Interface changes in an antibody Fv against the molybdopterin synthase sulfur carrier subunit

The target was the molybdopterin synthase sulfur carrier subunit: MPKVTVRYWAAAKAAAGVAEEPYDADTLADALAAVRARHPGELTRVLQRCSFLVDGDPVGTRAHETVRLAEGGTVEVLPPFAGG

The starting Fv, numbered sequentially along its heavy (HC) and light (LC) chains, was: VH: QVQLQESGPGLVKPSQTLSLTCSFSGFSVSSKTSTLGWIRQPSGKGLEWLAYIIGRALIIYNPSLKSRLTISKDTSKNQVSLKITSVTAADTAVYFCARAYEFLPEYWGQGTLVTVSS VL: DIQMTQSTSSLSASVGDRVTITCRASQRIHKELAWYQQKPGKAVKLLIYYADKLQSGVPSRFSGSGSGTDYTLTISSLQQEDFATYFCQQGYTSSTTFGQGTKLEIK

Folding the sequences together gives this model.
């Protein structure tokens, strides 16, 4: 499984209580499931409305299980925003 | 070291399109995790955020101005641009470009004054 | 949108004074707050980020504090070069908003 860094921005960082964390996951769906398991409270609720970048690329409306992660890659977790 | 330089028209007539360019040195606009954007300040007034472009192409506009704004990035020239359509006197301001850490502008240009006048 | 309020629009003080400038957010922003210095004809300068962290190259007489909705910028011993306008800014949401500014005038 690729080792990735999940980085939380702004309100997501406040909910996570930490700026970033490492995870081992093959897909975005698996990484986010691990994030929810580690953070079952406020971050899990905030994640429902977050946007994501994988290696700088917006995920958009793609199903998270179809978004593959690369070794040494990053997942940016952005809080909800209006223009989205 | 990071430096930002705005370039703009100085004077624009009402109803025209205002075009601005920000040139970066010491930093590549192709960075995957950077936030680049525009903020303006009307004379004697506070700062107003206009737009961000995040990572490769995630764009966020100030909702009150969204219909008139277009932000774009030119990686070959290491530049970010902003267009504002259908300008009025209310768009008279000093325009700043910035590089932000997340949503906190860290580096700013010196600003360029744009006056909208007939 | 999160409104940022600086209740004082201008403030006069003497060199050597301790000065505080306050900023209130319309909701909790969890220290996602920055302070900026603006001087005429110069680039805006970041002083403090994450409510209380000093930006590199900023004199240690500047400090920030606060949590929740209430934040302060403090200049412990005012210098001649500190004449400027000071803005707070929230980065808790992508719809970035700024306080109205506080103009610091030196007597």
């Amino acid at each position: 499984m690729p080792k990735v860094t999940v980085r939380y921005w702004a309100a997501a960082k406040a909910a996570a209580g930490v700026a970033e964390e490492p995870y081992d996951a093959d897909t975005l769906a698996d990484a986010l499931a691990a994030v929810r398991a580690r953070h079952p409270g406020e971050l899990t609720r905030v994640l429902q409305r977050c946007s994501f970048l994988v290696d700088g690329d917006p995920v958009g409306t793609r199903a998270h299980e179809t978004v593959r992660l690369a070794e040494g890659g990053t997942v940016e977790v952005l809080p909800p925003f209006a223009g989205g | 070291q990071v430096q930002l330089q705005e370039s703009g028209p100085g004077l624009v007539k009402p109803s025209q399109t205002l075009s601005l360019t920000c040139s970066f040195s010491g930093f590549s606009v192709s960075s995957k995790t950077s936030t680049l954007g525009w903020i303006r300040q009307p004379s004697g007034k506070g700062l107003e955020w206009l737009a961000y472009i995040i990572g490769r192409a995630l764009i966020i506009y100030n909702p009150s101005l969204k219909s008139r704004l277009t932000i774009s990035k030119d990686t070959s020239k290491n530049q970010v641009s902003l267009k504002i359509t259908s300008v009025t006197a209310a768009d008279t301001a000093v325009y700043f470009c910035a590089r932000a850490y997340e949503f906190l502008p860290e580096y700013w240009g010196q600003g360029t004054l744009v006056t909208v006048s007939s | 949108d999160i409104q940022m309020t600086q209740s004082t629009s201008s403030l006069s003080a003497s060199v050597g004074d301790r000065v505080t400038i306050t900023c209130r957010a319309s909701q909790r922003i969890h220290k996602e707050l920055a302070w900026y210095q603006q001087k005429p004809g110069k680039a805006v300068k970041l002083l403090i980020y994450y409510a209380d962290k000093l930006q590199s190259g900023v004199p240690s007489r500047f400090s920030g504090s606060g949590s929740g909705t209430d934040y302060t910028l403090t200049i412990s011993s005012l210098q001649q070069e500190d004449f400027a306008t000071y803005f707070c800014q929230q980065g808790y949401t992508s719809s970035t908003t700024f306080g109205q500014g506080t103009k610091l005038e030196i007597k």

All structures were predicted, and each effect came from comparing computed interfaces rather than from measurement.

The first candidate carried HC Y101F + HC F103M. HC Tyr101 had grazed target Arg7, while HC Phe103 lay against target Trp9, Ala10 and Pro79. The predicted effect was negative. HC Phe101 made no lasting contact and HC Met103 only brushed target Trp9, suggesting that a flexible chain covered this nonpolar patch less well than a ring.

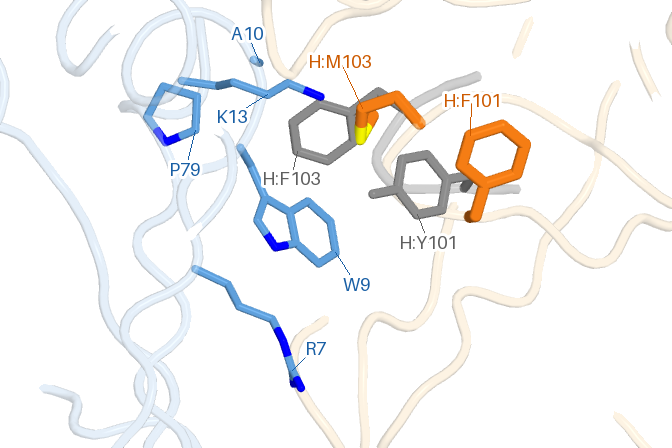
HC Y101F + HC F103M, with old side chains gray, new ones orange, and target residues including Arg7, Trp9 and Pro79 blue. Here and below, any dashes link polar atoms that lie close in one sampled model; the description keeps to bonds found in a majority of the models.

HC A57G removed a methyl group at a position lightly touching target Pro58. Computed binding went up, and this became the current lead. The light contact remained, while HC Leu58 replaced HC Ile54 against target Leu78. Glycine's backbone freedom may have let the loop settle more favorably.

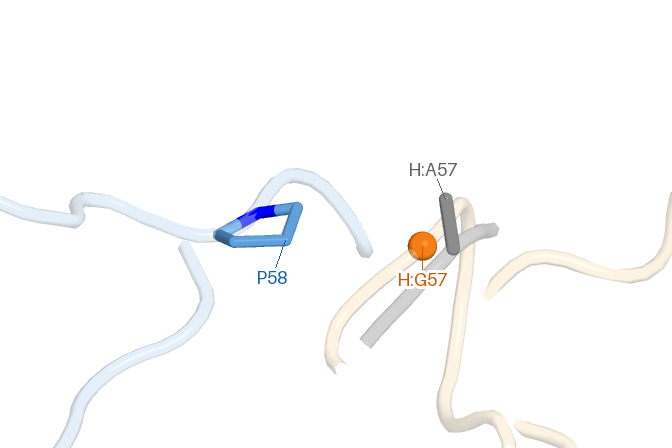
HC A57G beside target Pro58.

Next came HC L58P + LC E32A + LC Y92Q. HC Leu58 had contacted target Leu53, Pro58, Leu78 and Phe81, LC Glu32 had formed a salt bridge with target Lys13, and LC Tyr92 had covered target Ala10 and Ala11. The candidate scored far below the current lead and could not be placed reliably. Lost charge pairing, lost packing or proline's constrained backbone could each have contributed.

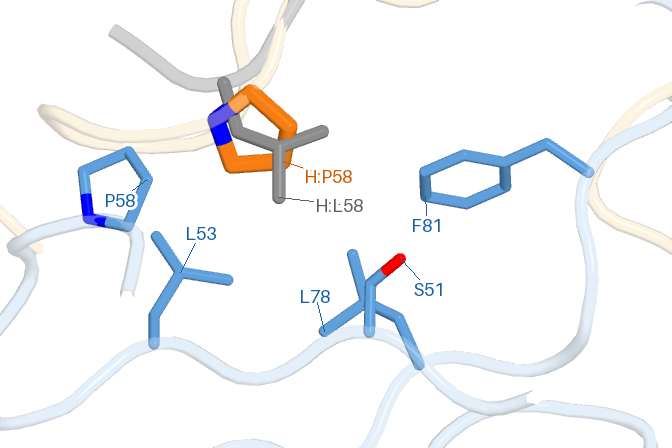
HC L58P overlaid on the earlier pose, near target Leu53, Pro58, Leu78 and Phe81.

In HC K32T + HC E102V, the original lysine had rested against target Asp55, and the glutamate had paired with target Arg7 and Lys13 while touching Trp9. Computed binding fell sharply, with no dependable arrangement of the complex. Removing an acid from between basic residues was a plausible cause, though it was not isolated.

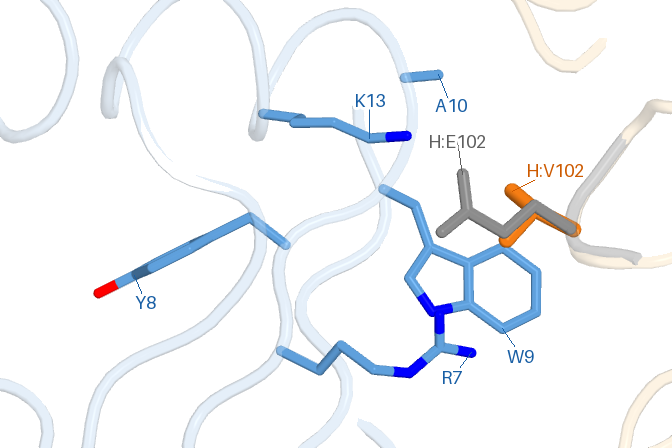
HC E102V overlaid on the earlier pose, near target Arg7, Trp9 and Lys13.

HC G57S + HC L58P + LC G91A altered the leucine on the target's Leu53 patch and glycines that skimmed target Pro58 and Ala10, respectively. The combination was predicted to be severely damaging, and its placement was uncertain. The recurring proline was a likely contributor, although either glycine might also have been needed for loop shape.

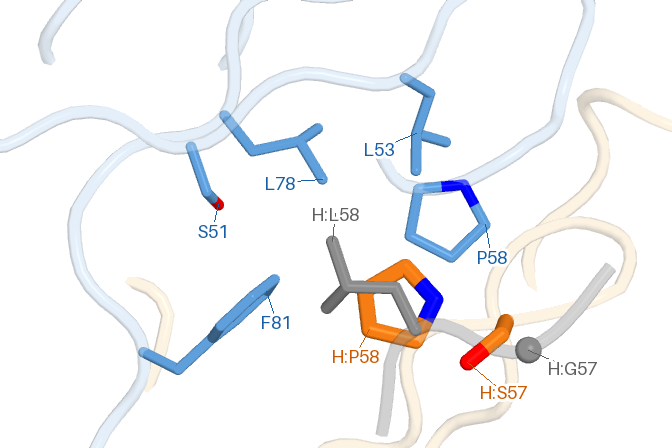
HC G57S + HC L58P near target Leu53, Pro58, Leu78 and Phe81.

HC K32Q + HC F103L + LC Y92A replaced the lysine beside target Asp55 and the rings covering target Trp9, Ala10, Ala11 and Pro79. The predicted effect was strongly negative. HC Gln32 reached target Asp55 and Gly56, but HC Leu103 only grazed target Ala10, and LC Ala92 kept just the backbone hydrogen bond to target Ala11. Reduced aromatic packing probably mattered.

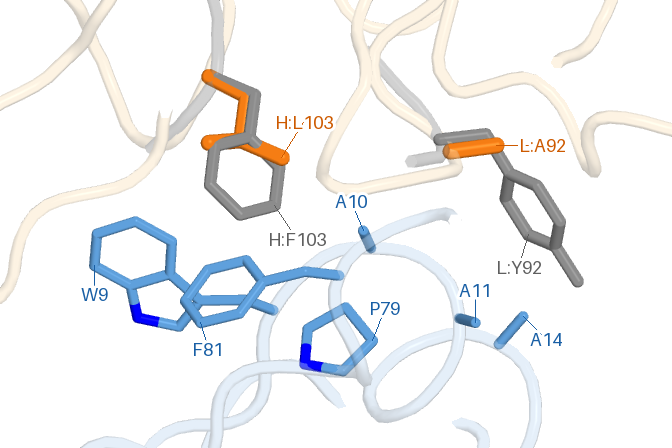
HC F103L + LC Y92A near target Trp9, Ala10, Ala11 and Pro79.

HC I60Y + HC Y101H changed an isoleucine against target Phe81 and a tyrosine that, in the current lead, hydrogen-bonded to target Arg7. Computed binding was essentially unchanged, and the pair was not kept. HC Tyr60 extended to target Leu78, whereas HC His101 lost steady contact and HC Glu102 lost its bridge to target Arg7. Gains and losses may have cancelled.

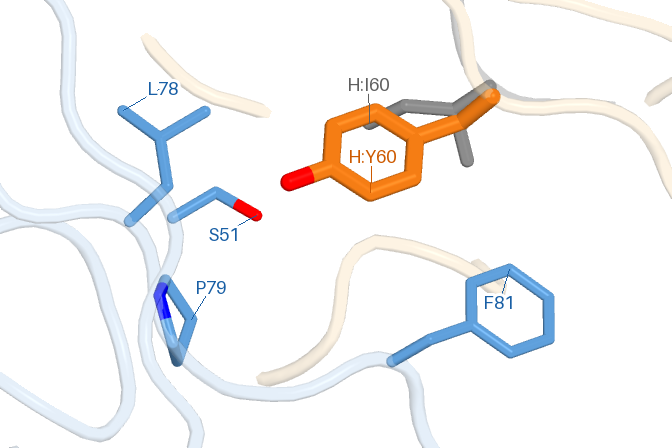
HC I60Y near target Leu78 and Phe81.

HC I54K + HC I60F replaced isoleucines that met target Trp9 and Leu53, and target Phe81, respectively. This candidate scored well below the current lead, and no reliable binding geometry emerged. Burying lysine's charge against nonpolar residues was likely costly, although the phenylalanine could not be cleared.

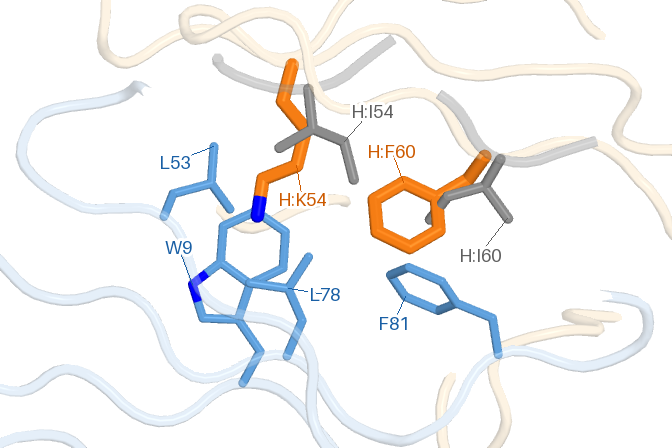
HC I54K + HC I60F overlaid on the earlier pose, near target Trp9, Leu53 and Phe81.

HC I54L + LC S94M changed the same isoleucine by target Trp9 and Leu53, along with a serine against target Phe81. The pair was predicted to be tolerated without gain and was not adopted. LC Met94 added target Leu78 and Pro79, but HC Leu54 kept only target Trp9, and HC Leu58 left target Leu78. Packing appeared merely redistributed.

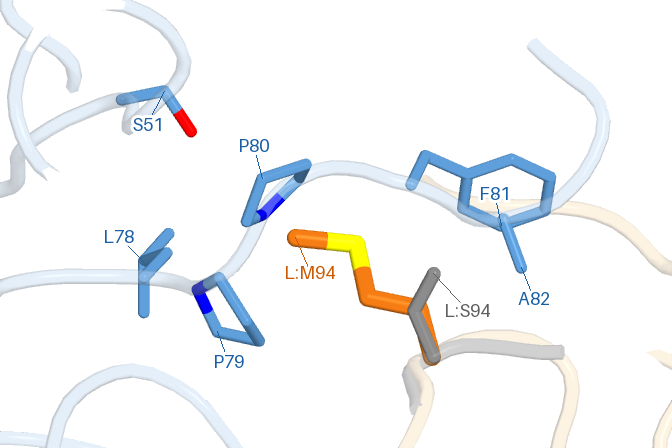
LC S94M near target Leu78, Pro79 and Phe81.

HC K32F + HC E102D exchanged the lysine at target Asp55 and shortened the acid bridging target Arg7 and Lys13. Computed binding went down steeply. HC Phe32 met target Asp55 and Gly56, while HC Asp102 retained target Trp9 and Lys13 but not Arg7. HC Leu58 also left target Pro58 and Leu78. The Arg7 bridge had been lost before without net cost, so its loss alone seemed an insufficient explanation.

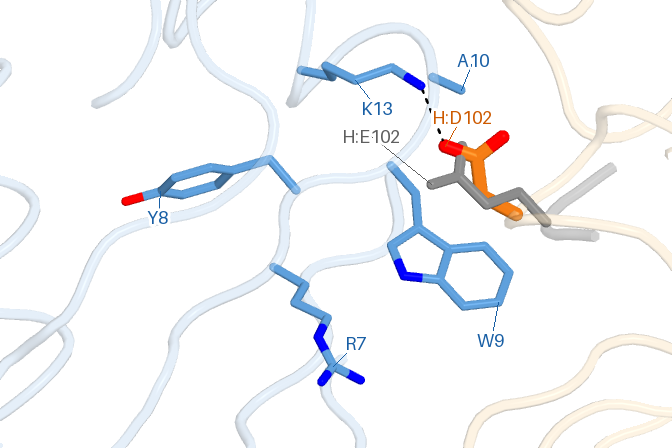
HC E102D near target Arg7, Trp9 and Lys13.

HC R56N replaced an arginine that formed a salt bridge with target Asp57 and hydrogen bonds to the backbone of target Asp55 and Gly56. The predicted effect was neutral, leaving the current lead in place. Asparagine kept the Gly56 bond and hydrogen-bonded to Asp57, suggesting that an uncharged polar group sufficed.

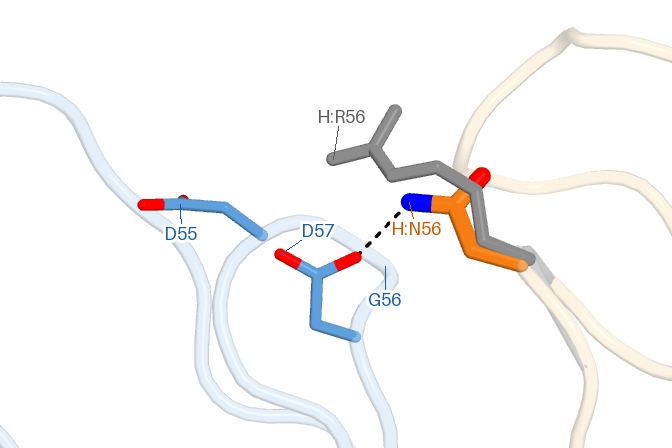
HC R56N beside target Asp55, Gly56 and Asp57.

HC I60Y + LC T93V involved the isoleucine at target Phe81 and a threonine without persistent contact. The pair was predicted to be advantageous and became the current lead. HC Tyr60 hydrogen-bonded to target Ser51 and lay against Leu78 and Phe81, while LC Val93 met target Phe81 and Ala82. HC Trp49 and HC Pro63 also closed around Phe81. Fuller burial of that ring probably helped, though neither change was tested alone.

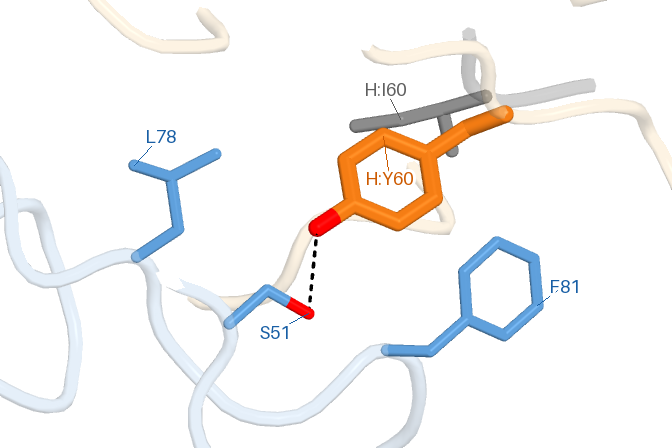
HC I60Y with target Ser51, Leu78 and Phe81.

HC T35V + LC V93G + LC S94A followed. HC Thr35 had brushed target Trp9, LC Val93 had covered target Phe81 and Ala82, and LC Ser94 had made backbone hydrogen bonds with target Pro80 and Phe81. The candidate scored about level with the current lead and was set aside. HC Val35 settled against target Trp9, perhaps offsetting the faint contacts of LC Gly93 and the Pro80 bond missing at LC Ala94.

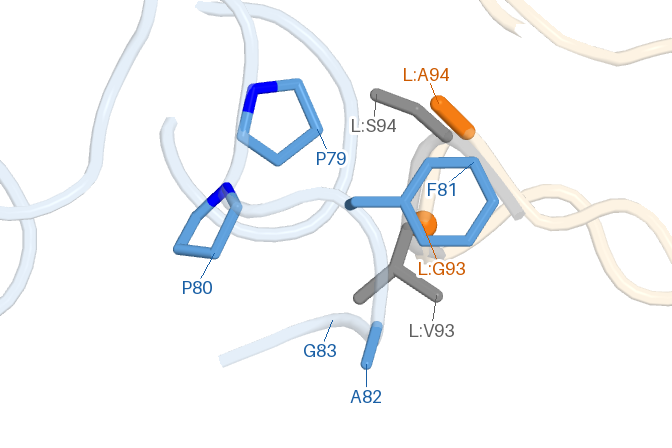
LC V93G + LC S94A along target Pro79 to Gly83.

HC Y60S + LC K53T replaced the tyrosine at target Ser51, Leu78 and Phe81, and a lysine with no stable target contact. The predicted effect was large and negative. HC Ser60 retained only target Phe81, HC Trp49 lost that residue, and LC Thr53 remained unengaged. Loss of the tyrosine's bulk and reach was the likelier cause.

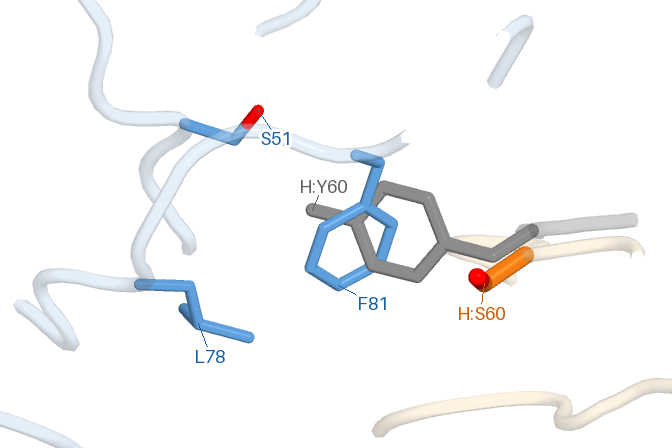
HC Y60S near target Ser51, Leu78 and Phe81.

In HC T35V + HC P105I + LC Q27Y, the threonine had grazed target Trp9, the proline had lacked steady contact, and the glutamine had hydrogen-bonded to the backbone of target Gly84. Computed binding rose, and the changes were kept. HC Val35 lay against target Trp9, LC Tyr27 met target Gly84, and LC Arg28 gained a salt bridge with target Glu42. HC Ile105 stayed unengaged. The added packing and charge pairing may have helped, but no single change could be credited.

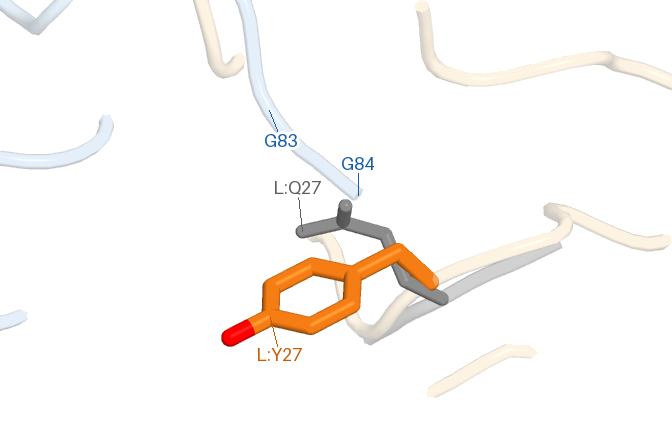
LC Q27Y beside target Gly83 and Gly84.

This last candidate was the best overall, scoring far above the start with a confidently predicted interface. It carried HC T35V + HC A57G + HC I60Y + HC P105I + LC Q27Y + LC T93V: VH: QVQLQESGPGLVKPSQTLSLTCSFSGFSVSSKTSVLGWIRQPSGKGLEWLAYIIGRGLIYYNPSLKSRLTISKDTSKNQVSLKITSVTAADTAVYFCARAYEFLIEYWGQGTLVTVSS VL: DIQMTQSTSSLSASVGDRVTITCRASYRIHKELAWYQQKPGKAVKLLIYYADKLQSGVPSRFSGSGSGTDYTLTISSLQQEDFATYFCQQGYVSSTTFGQGTKLEIK

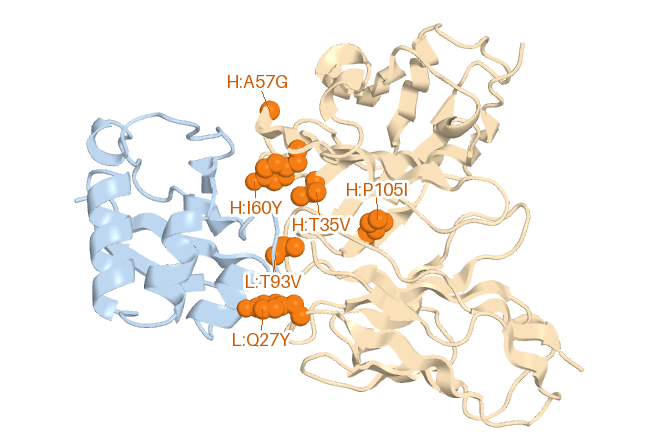
The final complex, with the target pale blue, the binder pale orange and side chains differing from the start as orange spheres.

Overall, the predictions favored nonpolar cover for target Trp9 and Phe81. HC Val35, HC Ile54 and aromatic HC Phe103 served the former. HC Trp49, LC Val93 and HC Tyr60 served the latter, with the tyrosine also bonding to target Ser51 and LC Ser94 and Ser95 pairing with the target backbone. The preferred designs also had glycine at HC 57, leucine at HC 58, an aromatic ring at LC 92, and glutamates at HC 102 and LC 32 facing target Lys13. HC 56 accepted a neutral polar residue. Although the evidence came from combined changes, the predictions argued against proline at HC 58, lysine at HC 54, replacing HC Lys32 together with HC Glu102, and removing the rings at HC 60, HC 103 or LC 92.